Mutating a minibinder against phosphopantetheine adenylyltransferase

Target, phosphopantetheine adenylyltransferase: MKHLAIYPGSFDPLTKGHLDILQRSLGLFDKVIIAIAVNSNKSTLFSIEERLGFIREVTKGMKGLEIDTFQGLTVDYCNKVGANSIIRGLRAVTDFDYEYAISLMNKKLAPNVETVFLMSSGEYSFISSTIVKEVARHGRDVSNQVPEIVSKALLKKLSQ

Starting minibinder: MTLEEFAKKVLEKHFEDRGAKLSDKEPIIEVYEEDGKTYVDYTKDGFTVTAVEDKNGKALYATPYRDDYDDNVPGAAMKPND

Predicted complex (target, then binder):
């Protein structure tokens, strides 16, 4: 495998910002695994199964893509699957100092794994799952920020 | 020292370095195995430490990460064992 990359995240829920980064990455790597990082201690709005469902539906027909979940350190997962790169998105809401510190430490643990930062388009710079959930809680339409399947799921989950 | 105790100390150090103390609330702890390695996720006060014991019994850890960060993943900010 020349270039296998992991695109890890919580994806709670998947947003158009995530999709932008994923699509850009598919042009750069032979294969990309979009991988839900599982932390049972963390409260999530959507179950693992719901999040996998969103990703599967939205990525239908995309070539060079696999979908997975993992627990534990991201670099341990990379070594397990033979990935040489971790993809992270840079958006206006990204805590870059935090991301940079993590990338340096990942490099120490797994010297053969690079962290690759991809710039979001300006259109998606301000989208985050947290902001989307907050906007949806106030009954506002988020269809410009998330895929339709996610928008409908948010309405159903939060309208109670 | 157990892996859980190690993870707790990592988080205590993280807070201490910032002039703060962990609360007296009970942590949320998950112990799991993946690829022959034992992991502990130690969660308290809005942060999680993921610690792991390698095949040689050496403890490694991720930098404590914020529970409220959208794209948070267990990255490793490893310091070699001290």
């Amino acid at each position: 495998m020349k270039h296998l990359a992991i695109y890890p995240g919580s994806f709670d829920p998947l947003t158009k910002g995530h999709l932008d980064i994923l699509q850009r990455s598919l042009g750069l790597f032979d294969k990309v695994i979009i991988a839900i990082a599982v932390n049972s201690n963390k409260s999530t709005l959507f179950s693992i199964e719901e999040r996998l469902g969103f990703i599967r539906e939205v990525t239908k027909g995309m070539k060079g893509l696999e979908i997975d979940t993992f627990q534990g350190l991201t670099v341990d997962y990379c070594n397990k699957v033979g990935a040489n790169s971790i993809i992270r998105g840079l958006r206006a809401v990204t805590d870059f100092d935090y991301e940079y510190a993590i990338s340096l430490m990942n490099k120490k643990l797994a010297p053969n794994v690079e962290t690759v930062f991809l710039m979001s388009s300006g259109e998606y710079s301000f989208i985050s799952s947290t902001i989307v959930k907050e906007v949806a809680r106030h009954g506002r339409d988020v269809s410009n920020q998330v895929p339709e399947i996610v928008s409908k799921a948010l309405l159903k989950k939060l309208s109670q | 020292m157990t892996l859980e105790e190690f993870a707790k100390k990592v988080l205590e150090k993280h807070f201490e370095d910032r002039g703060a103390k962990l609360s007296d609330k009970e942590p949320i702890i998950e112990v799991y195995e993946e690829d022959g390695k034992t992991y502990v996720d130690y969660t308290k006060d809005g942060f999680t430490v993921t610690a792991v014991e390698d095949k040689n019994g050496k403890a490694l850890y991720a930098t404590p990460y914020r529970d409220d960060y959208d794209d948070n993943v267990p990255g490793a900010a490893m310091k070699p064992n001290d």

All structures and binding effects here were computed rather than measured, and may be mistaken.

Round 1 introduced p.Asp17Tyr into the binder's helix. Asp17 had no assignable contacts, because the starting design could not be placed reliably on the target. The mutant was expected to be a stronger binder and became the reference, the design on which further mutations were made. Tyr17 lay against target Ala101, Leu104 and Met105, a nonpolar patch that probably suited an aromatic ring better than a carboxylate.

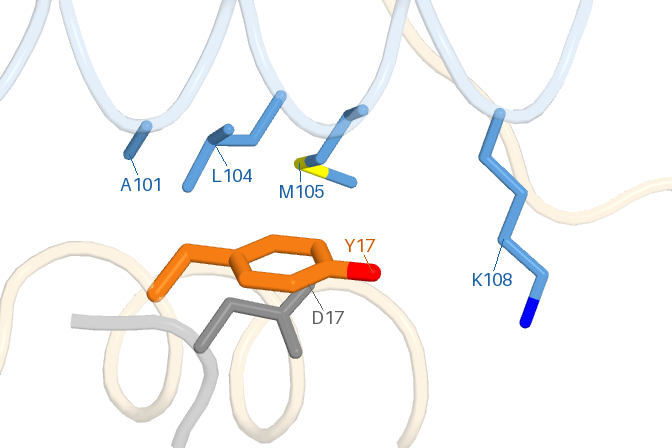
Mutation p.Asp17Tyr near target Ala101, Leu104 and Met105, with the old side chain gray, the new one orange and target residues blue. Throughout, dashed lines are the polar contacts of just the one model drawn; the description keeps to bonds found in a majority of the models.

Round 2 combined p.Arg18Thr and p.Ala77Lys. Helix residue Arg18 had formed a salt bridge with target Asp95 and touched Asp97, while loop residue Ala77 met target Leu73. The pair brought a large predicted loss and was dropped. No dependable binding arrangement remained, so neither mutation could be singled out.

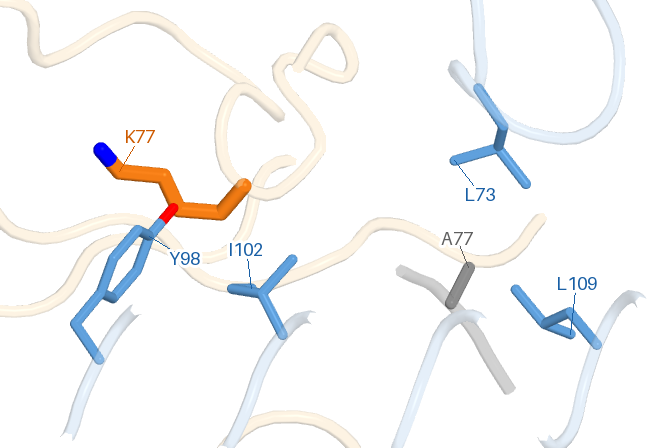
Mutation p.Ala77Lys overlaid on the earlier pose, near target Leu73, Tyr98, Ile102 and Leu109.

Round 3 made two loop mutations, p.Val73Ile and p.Lys79Arg. Val73 had touched target Pro8 and Arg88; Lys79 had contacted target Leu73 and Leu109 and paired with Asp76. The calculation favored the variant, which became the reference. Ile73 additionally reached target Ile102 and made a backbone hydrogen bond to Tyr98, while Arg79 kept only the salt bridge. Isoleucine's extra carbon may have filled the site better.

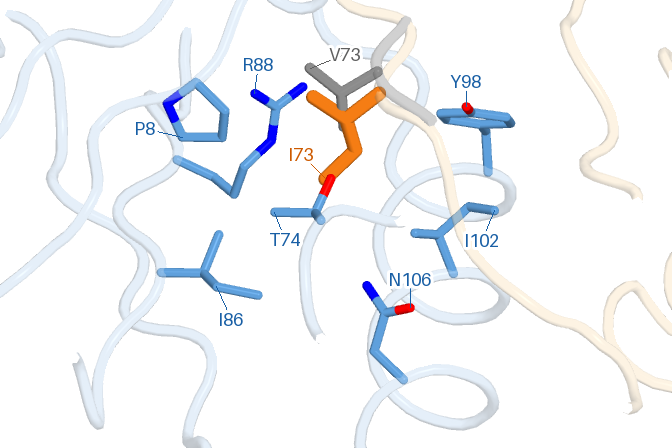
Mutation p.Val73Ile among target Pro8, Arg88, Tyr98 and Ile102.

Round 4 paired p.Thr63Tyr with p.Asp70Glu. Strand residue Thr63 had grazed target Leu73, and loop residue Asp70 had hydrogen-bonded to target Ser128, Ser129 and Thr130. The variant came out ahead in the prediction, and both mutations were kept. Tyr63 rested against target Leu73, while Glu70 preserved the hydrogen bonds and added a salt bridge to target Arg91. Longer reach plausibly helped at either position.

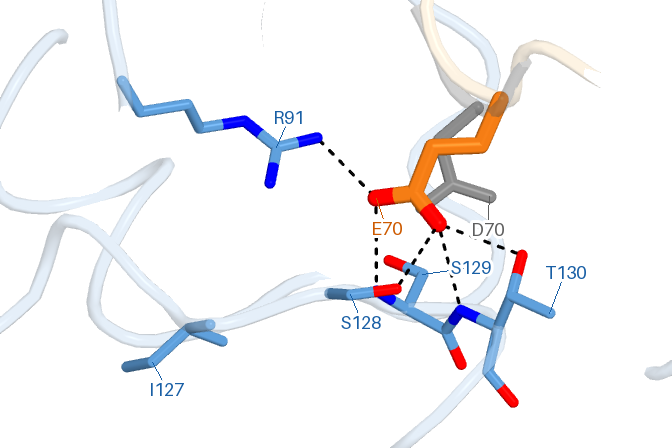
Mutation p.Asp70Glu beside target Arg91, Ser128, Ser129 and Thr130.

Round 5 tested p.Asp41Asn and p.Pro74Arg. Strand residue Asp41 had hydrogen-bonded to target Asn41. Loop residue Pro74 had nestled against target Ala37, Phe70 and Gly72, its backbone bonded to Thr74. The calculation strongly disfavored the pair. Binder Asn41 scarcely met its former partner, and Arg74 touched target Asn39 instead. Losing the compact proline and its backbone pairing was a likely, though unisolated, cause.

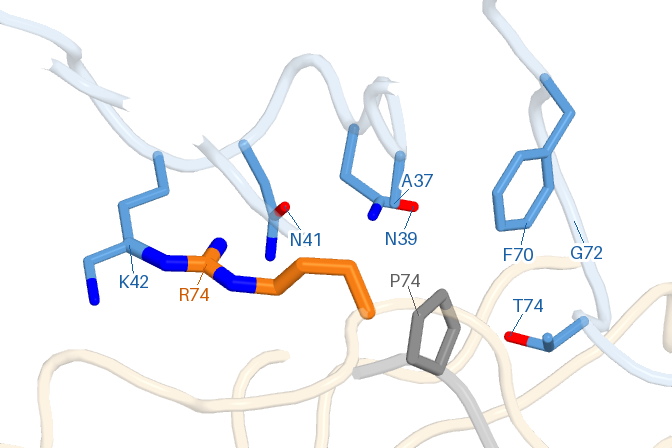
Mutation p.Pro74Arg near target Ala37, Asn39, Phe70 and Thr74.

Round 6 applied the reversions p.Tyr63Thr and p.Ile73Val. Tyr63 had contacted target Leu73, and Ile73 target Pro8, Arg88, Tyr98 and Ile102. The variant was expected to be a weaker binder, so the reference stood. Thr63 hardly reached target Leu73, and Val73 lost target Tyr98 and Ile102, suggesting that at least one of the larger side chains was useful.

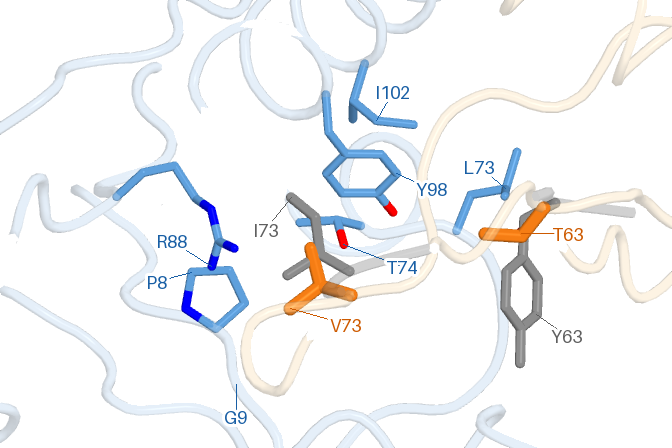
Mutations p.Ile73Val and p.Tyr63Thr with target Pro8, Leu73, Arg88 and Ile102.

Round 7 brought in p.Tyr65Asn and p.Ala76Lys. Strand residue Tyr65 had leaned on target Lys42, while loop residue Ala76 sat lightly against target Leu73, Met105, Asn106 and Leu109. A large predicted loss ruled the pair out. The binder could no longer be placed reliably; one possibility was that lysine was too long and charged for those mostly nonpolar surroundings.

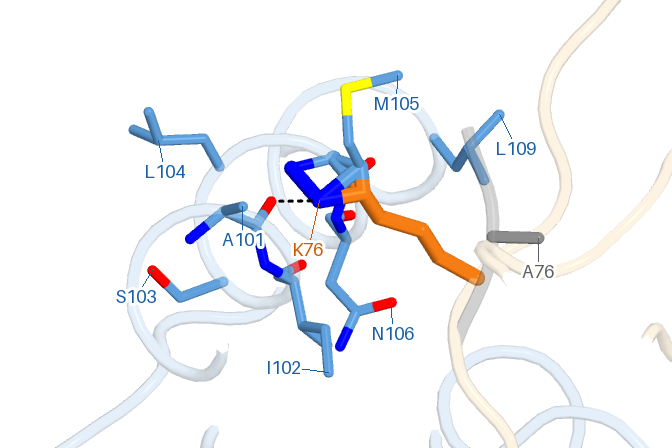
Mutation p.Ala76Lys near target Ile102, Met105, Asn106 and Leu109.

Round 8 joined p.Arg18Leu to p.Tyr65Trp. Arg18 had engaged target Asp95 and Asp97, and Tyr65 target Lys42. The result was a predicted gain and a new reference. Leu18 packed against target Ala101, Trp65 only brushed its target neighbors, and binder Phe47 gained contact with target Tyr98. The salt bridge at position 18 thus appeared dispensable, perhaps offset by nonpolar packing.

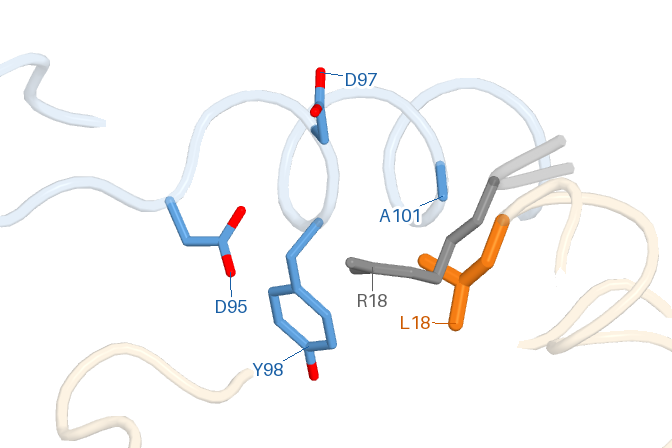
Mutation p.Arg18Leu near target Asp95, Asp97, Tyr98 and Ala101.

Round 9 altered adjacent strand residues with p.Tyr63Trp and p.Pro64Asn. Tyr63 had rested on target Leu73, and Pro64 on target Met105. This variant came out far behind in the prediction and was discarded. Both new side chains made only glancing contacts, and binder Ile73 lost target Ile102, suggesting a poorer fit that spread beyond the strand.

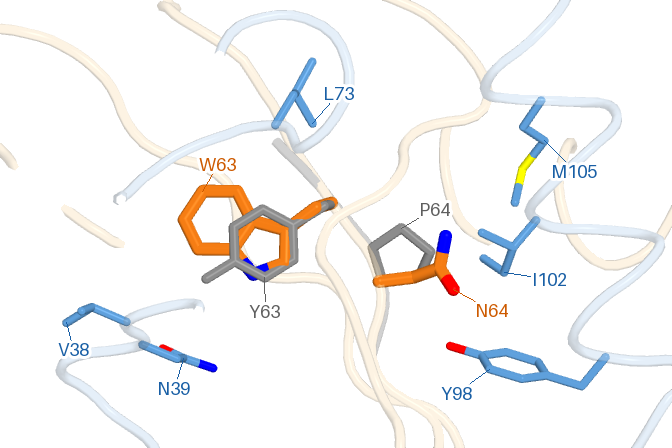
Mutations p.Tyr63Trp and p.Pro64Asn near target Asn39, Leu73, Ile102 and Met105.

Round 10 examined p.Tyr17Trp with p.Tyr61Glu. Tyr17 had covered target Ala101, Leu104 and Met105, and strand residue Tyr61 target Gly72 and Leu73. The variant was expected to be a much weaker binder and was not kept. Trp17 traded target Ala101 for Lys108, while Glu61 scarcely touched the old partners of Tyr61. A carboxylate may have been a poor substitute for a ring there.

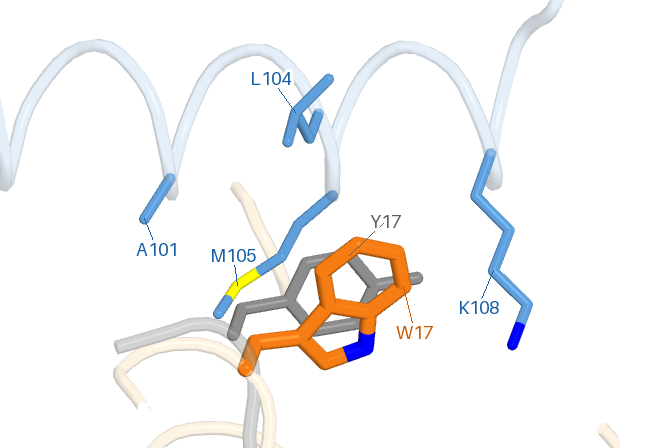
Mutation p.Tyr17Trp beside target Ala101, Leu104, Met105 and Lys108.

Round 11 comprised p.Tyr32Gln and p.Ala76Val. Strand residue Tyr32 had lain against target Asn41, and Ala76 against target Leu73. The pair was heavily disfavored by the calculation, leaving the reference unchanged. Gln32 largely lost its contact, whereas Val76 added target Met105. Either the missing ring or crowding by valine could have been responsible.

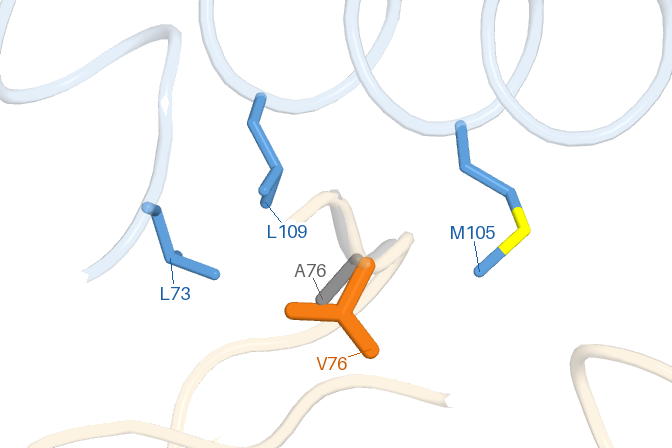
Mutation p.Ala76Val near target Leu73, Met105 and Leu109.

Round 12 coupled p.Glu34Ser with p.Tyr61Asn. Strand residue Glu34 had hydrogen-bonded to target Ser40, and Tyr61 had touched target Gly72 and Leu73. The predicted loss was large, and neither mutation was retained. The binder shifted, leaving Ser34 without a stable partner and Asn61 with only faint contacts. Both shorter side chains may have lacked the reach to hold it in place.

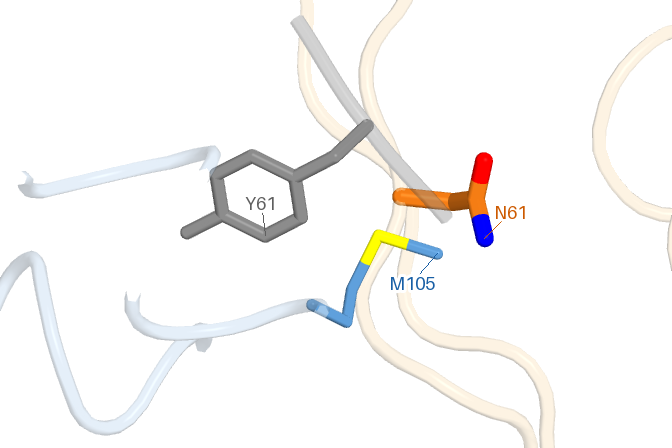
Mutation p.Tyr61Asn near target Met105, with the old binder overlaid on the new pose.

Round 13 made the single mutation p.Glu53Gln, at a strand position without lasting target contacts. Predicted binding was essentially unchanged, and the reference stayed. Gln53 also found no partner, which probably explained why the charge mattered little.

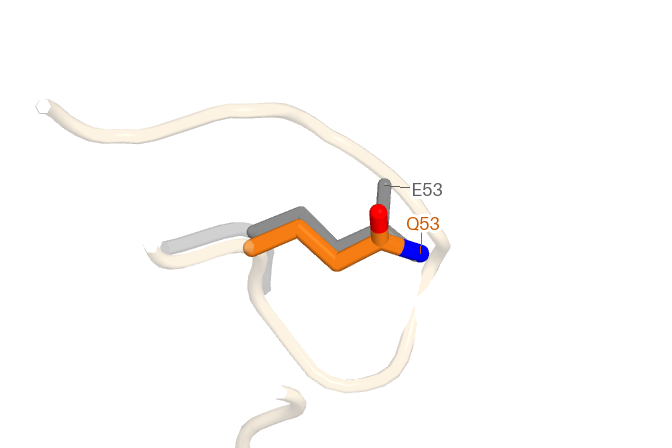
Mutation p.Glu53Gln, with no target residue close enough to draw.

Round 14 tried p.Tyr17Leu and p.Glu70Gln. Tyr17 had contacted target Ala101, Leu104 and Met105, while Glu70 bound target Arg91 and Ser128 through Thr130. The variant fell far behind in the prediction and was set aside. Leu17 missed target Leu104, and neutral Gln70 lost both the salt bridge and the bonds to target Thr130. Reduced ring coverage and lost charge could each have contributed.

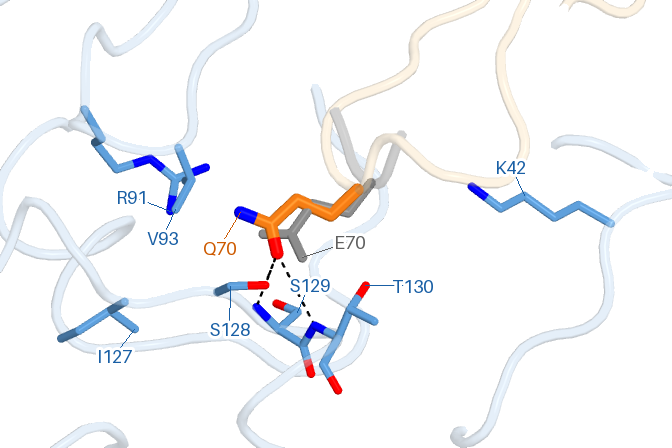
Mutation p.Glu70Gln beside target Arg91, Ser128, Ser129 and Thr130.

Round 15 tested p.Pro64Ile alone, replacing the proline that lay on target Met105. It produced a large predicted loss and was dropped. Ile64 merely grazed target Tyr98 and Ile102, and binder residues 73, 74 and 77 each lost a contact. Since neither isoleucine nor asparagine had preserved the packing, proline's shape and backbone constraint probably mattered more than hydrophobicity alone.

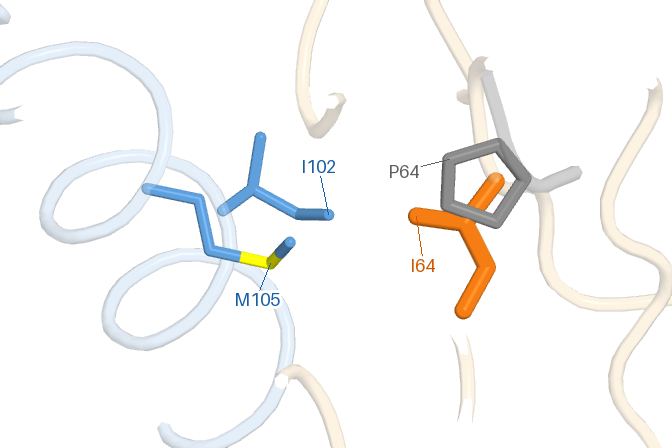
Mutation p.Pro64Ile near target Ile102 and Met105.

Round 16 introduced p.Tyr32Trp and p.Gly75Ser. Tyr32 had touched target Asn41, and loop residue Gly75 had skimmed target Leu73, Ile102, Met105 and Asn106. The calculation favored this pair, making it the reference. Trp32 maintained the ring contact, and Ser75 hydrogen-bonded to target Asn106. The small hydroxyl may have supplied a polar partner without crowding, though its effect was not isolated.

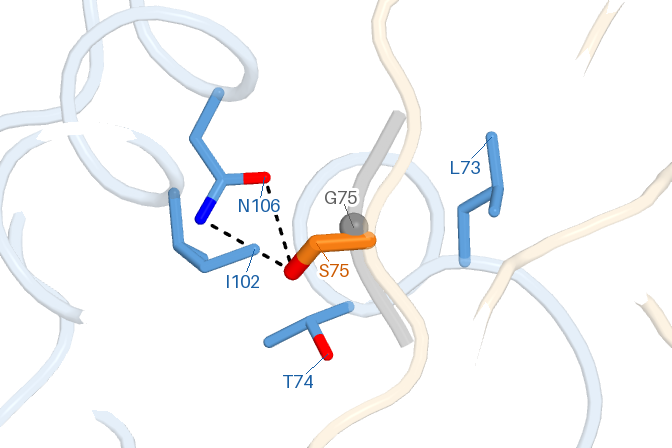
Mutation p.Gly75Ser near target Leu73, Thr74, Ile102 and Asn106.

Round 17 made p.Ser75Gln, replacing the serine bonded to target Asn106. The mutant was expected to be a much weaker binder and was rejected. Gln75 reached target Arg88 and Ile102 and bonded to Asn106 through its backbone, but binder Pro74 lost target Phe70, and binder Tyr69 lost a hydrogen bond to target Asp95. The longer side chain probably disturbed the loop.

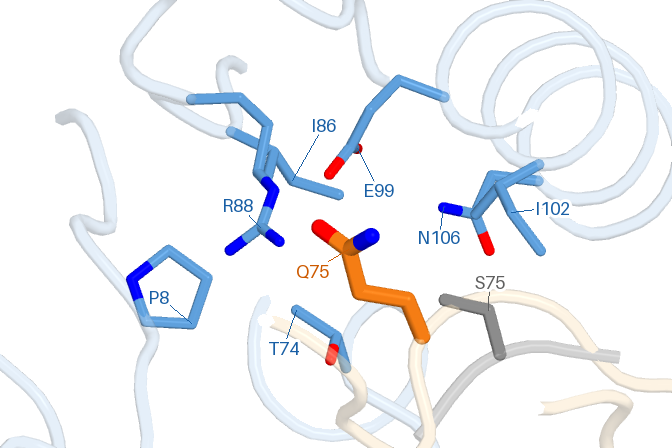
Mutation p.Ser75Gln among target Arg88, Ile102 and Asn106.

The best design was therefore the reference from round 16, with a confidently modeled interface and a large predicted gain over the start: MTLEEFAKKVLEKHFEYLGAKLSDKEPIIEVWEEDGKTYVDYTKDGFTVTAVEDKNGKALYAYPWRDDYEDNIPSAAMRPND

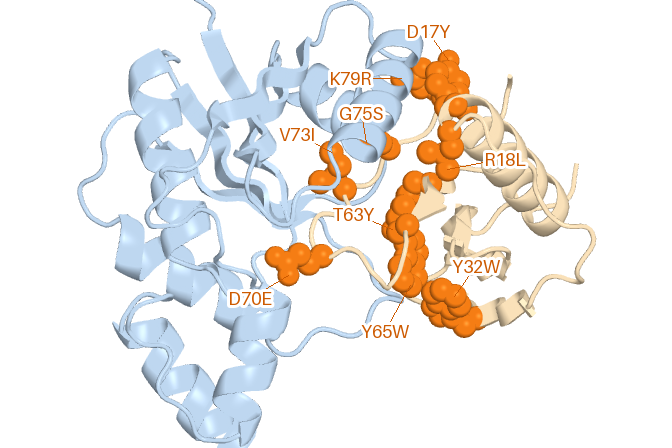
The final complex, with the target pale blue, the binder pale orange and side chains that differ from the start as orange spheres.

Overall, the predictions favored nonpolar and aromatic packing along the target surface from Tyr98 to Met105, supplied by binder His14, Tyr17, Leu18 and Phe47. On the binder's strands, they favored Pro64 and aromatic rings at positions 32, 61 and 63, facing target Asn41, Gly72 and Leu73, respectively. In its loop, they favored acidic Glu70 between target Arg91 and Ser128 through Thr130, Ile73 against target Pro8 and Arg88, Pro74 at target Phe70 and Thr74, and a small polar residue at 75 beside target Asn106. Binder Arg66 and Arg79 added salt bridges to target Asp95 and Asp76.

The clearest things to avoid, each disfavored on its own, were isoleucine at binder position 64 and glutamine at 75. Evidence from paired mutations also argued, less firmly, against replacing Pro74, enlarging Ala76 or Ala77, neutralizing Glu70, or exchanging the interface rings for smaller polar side chains.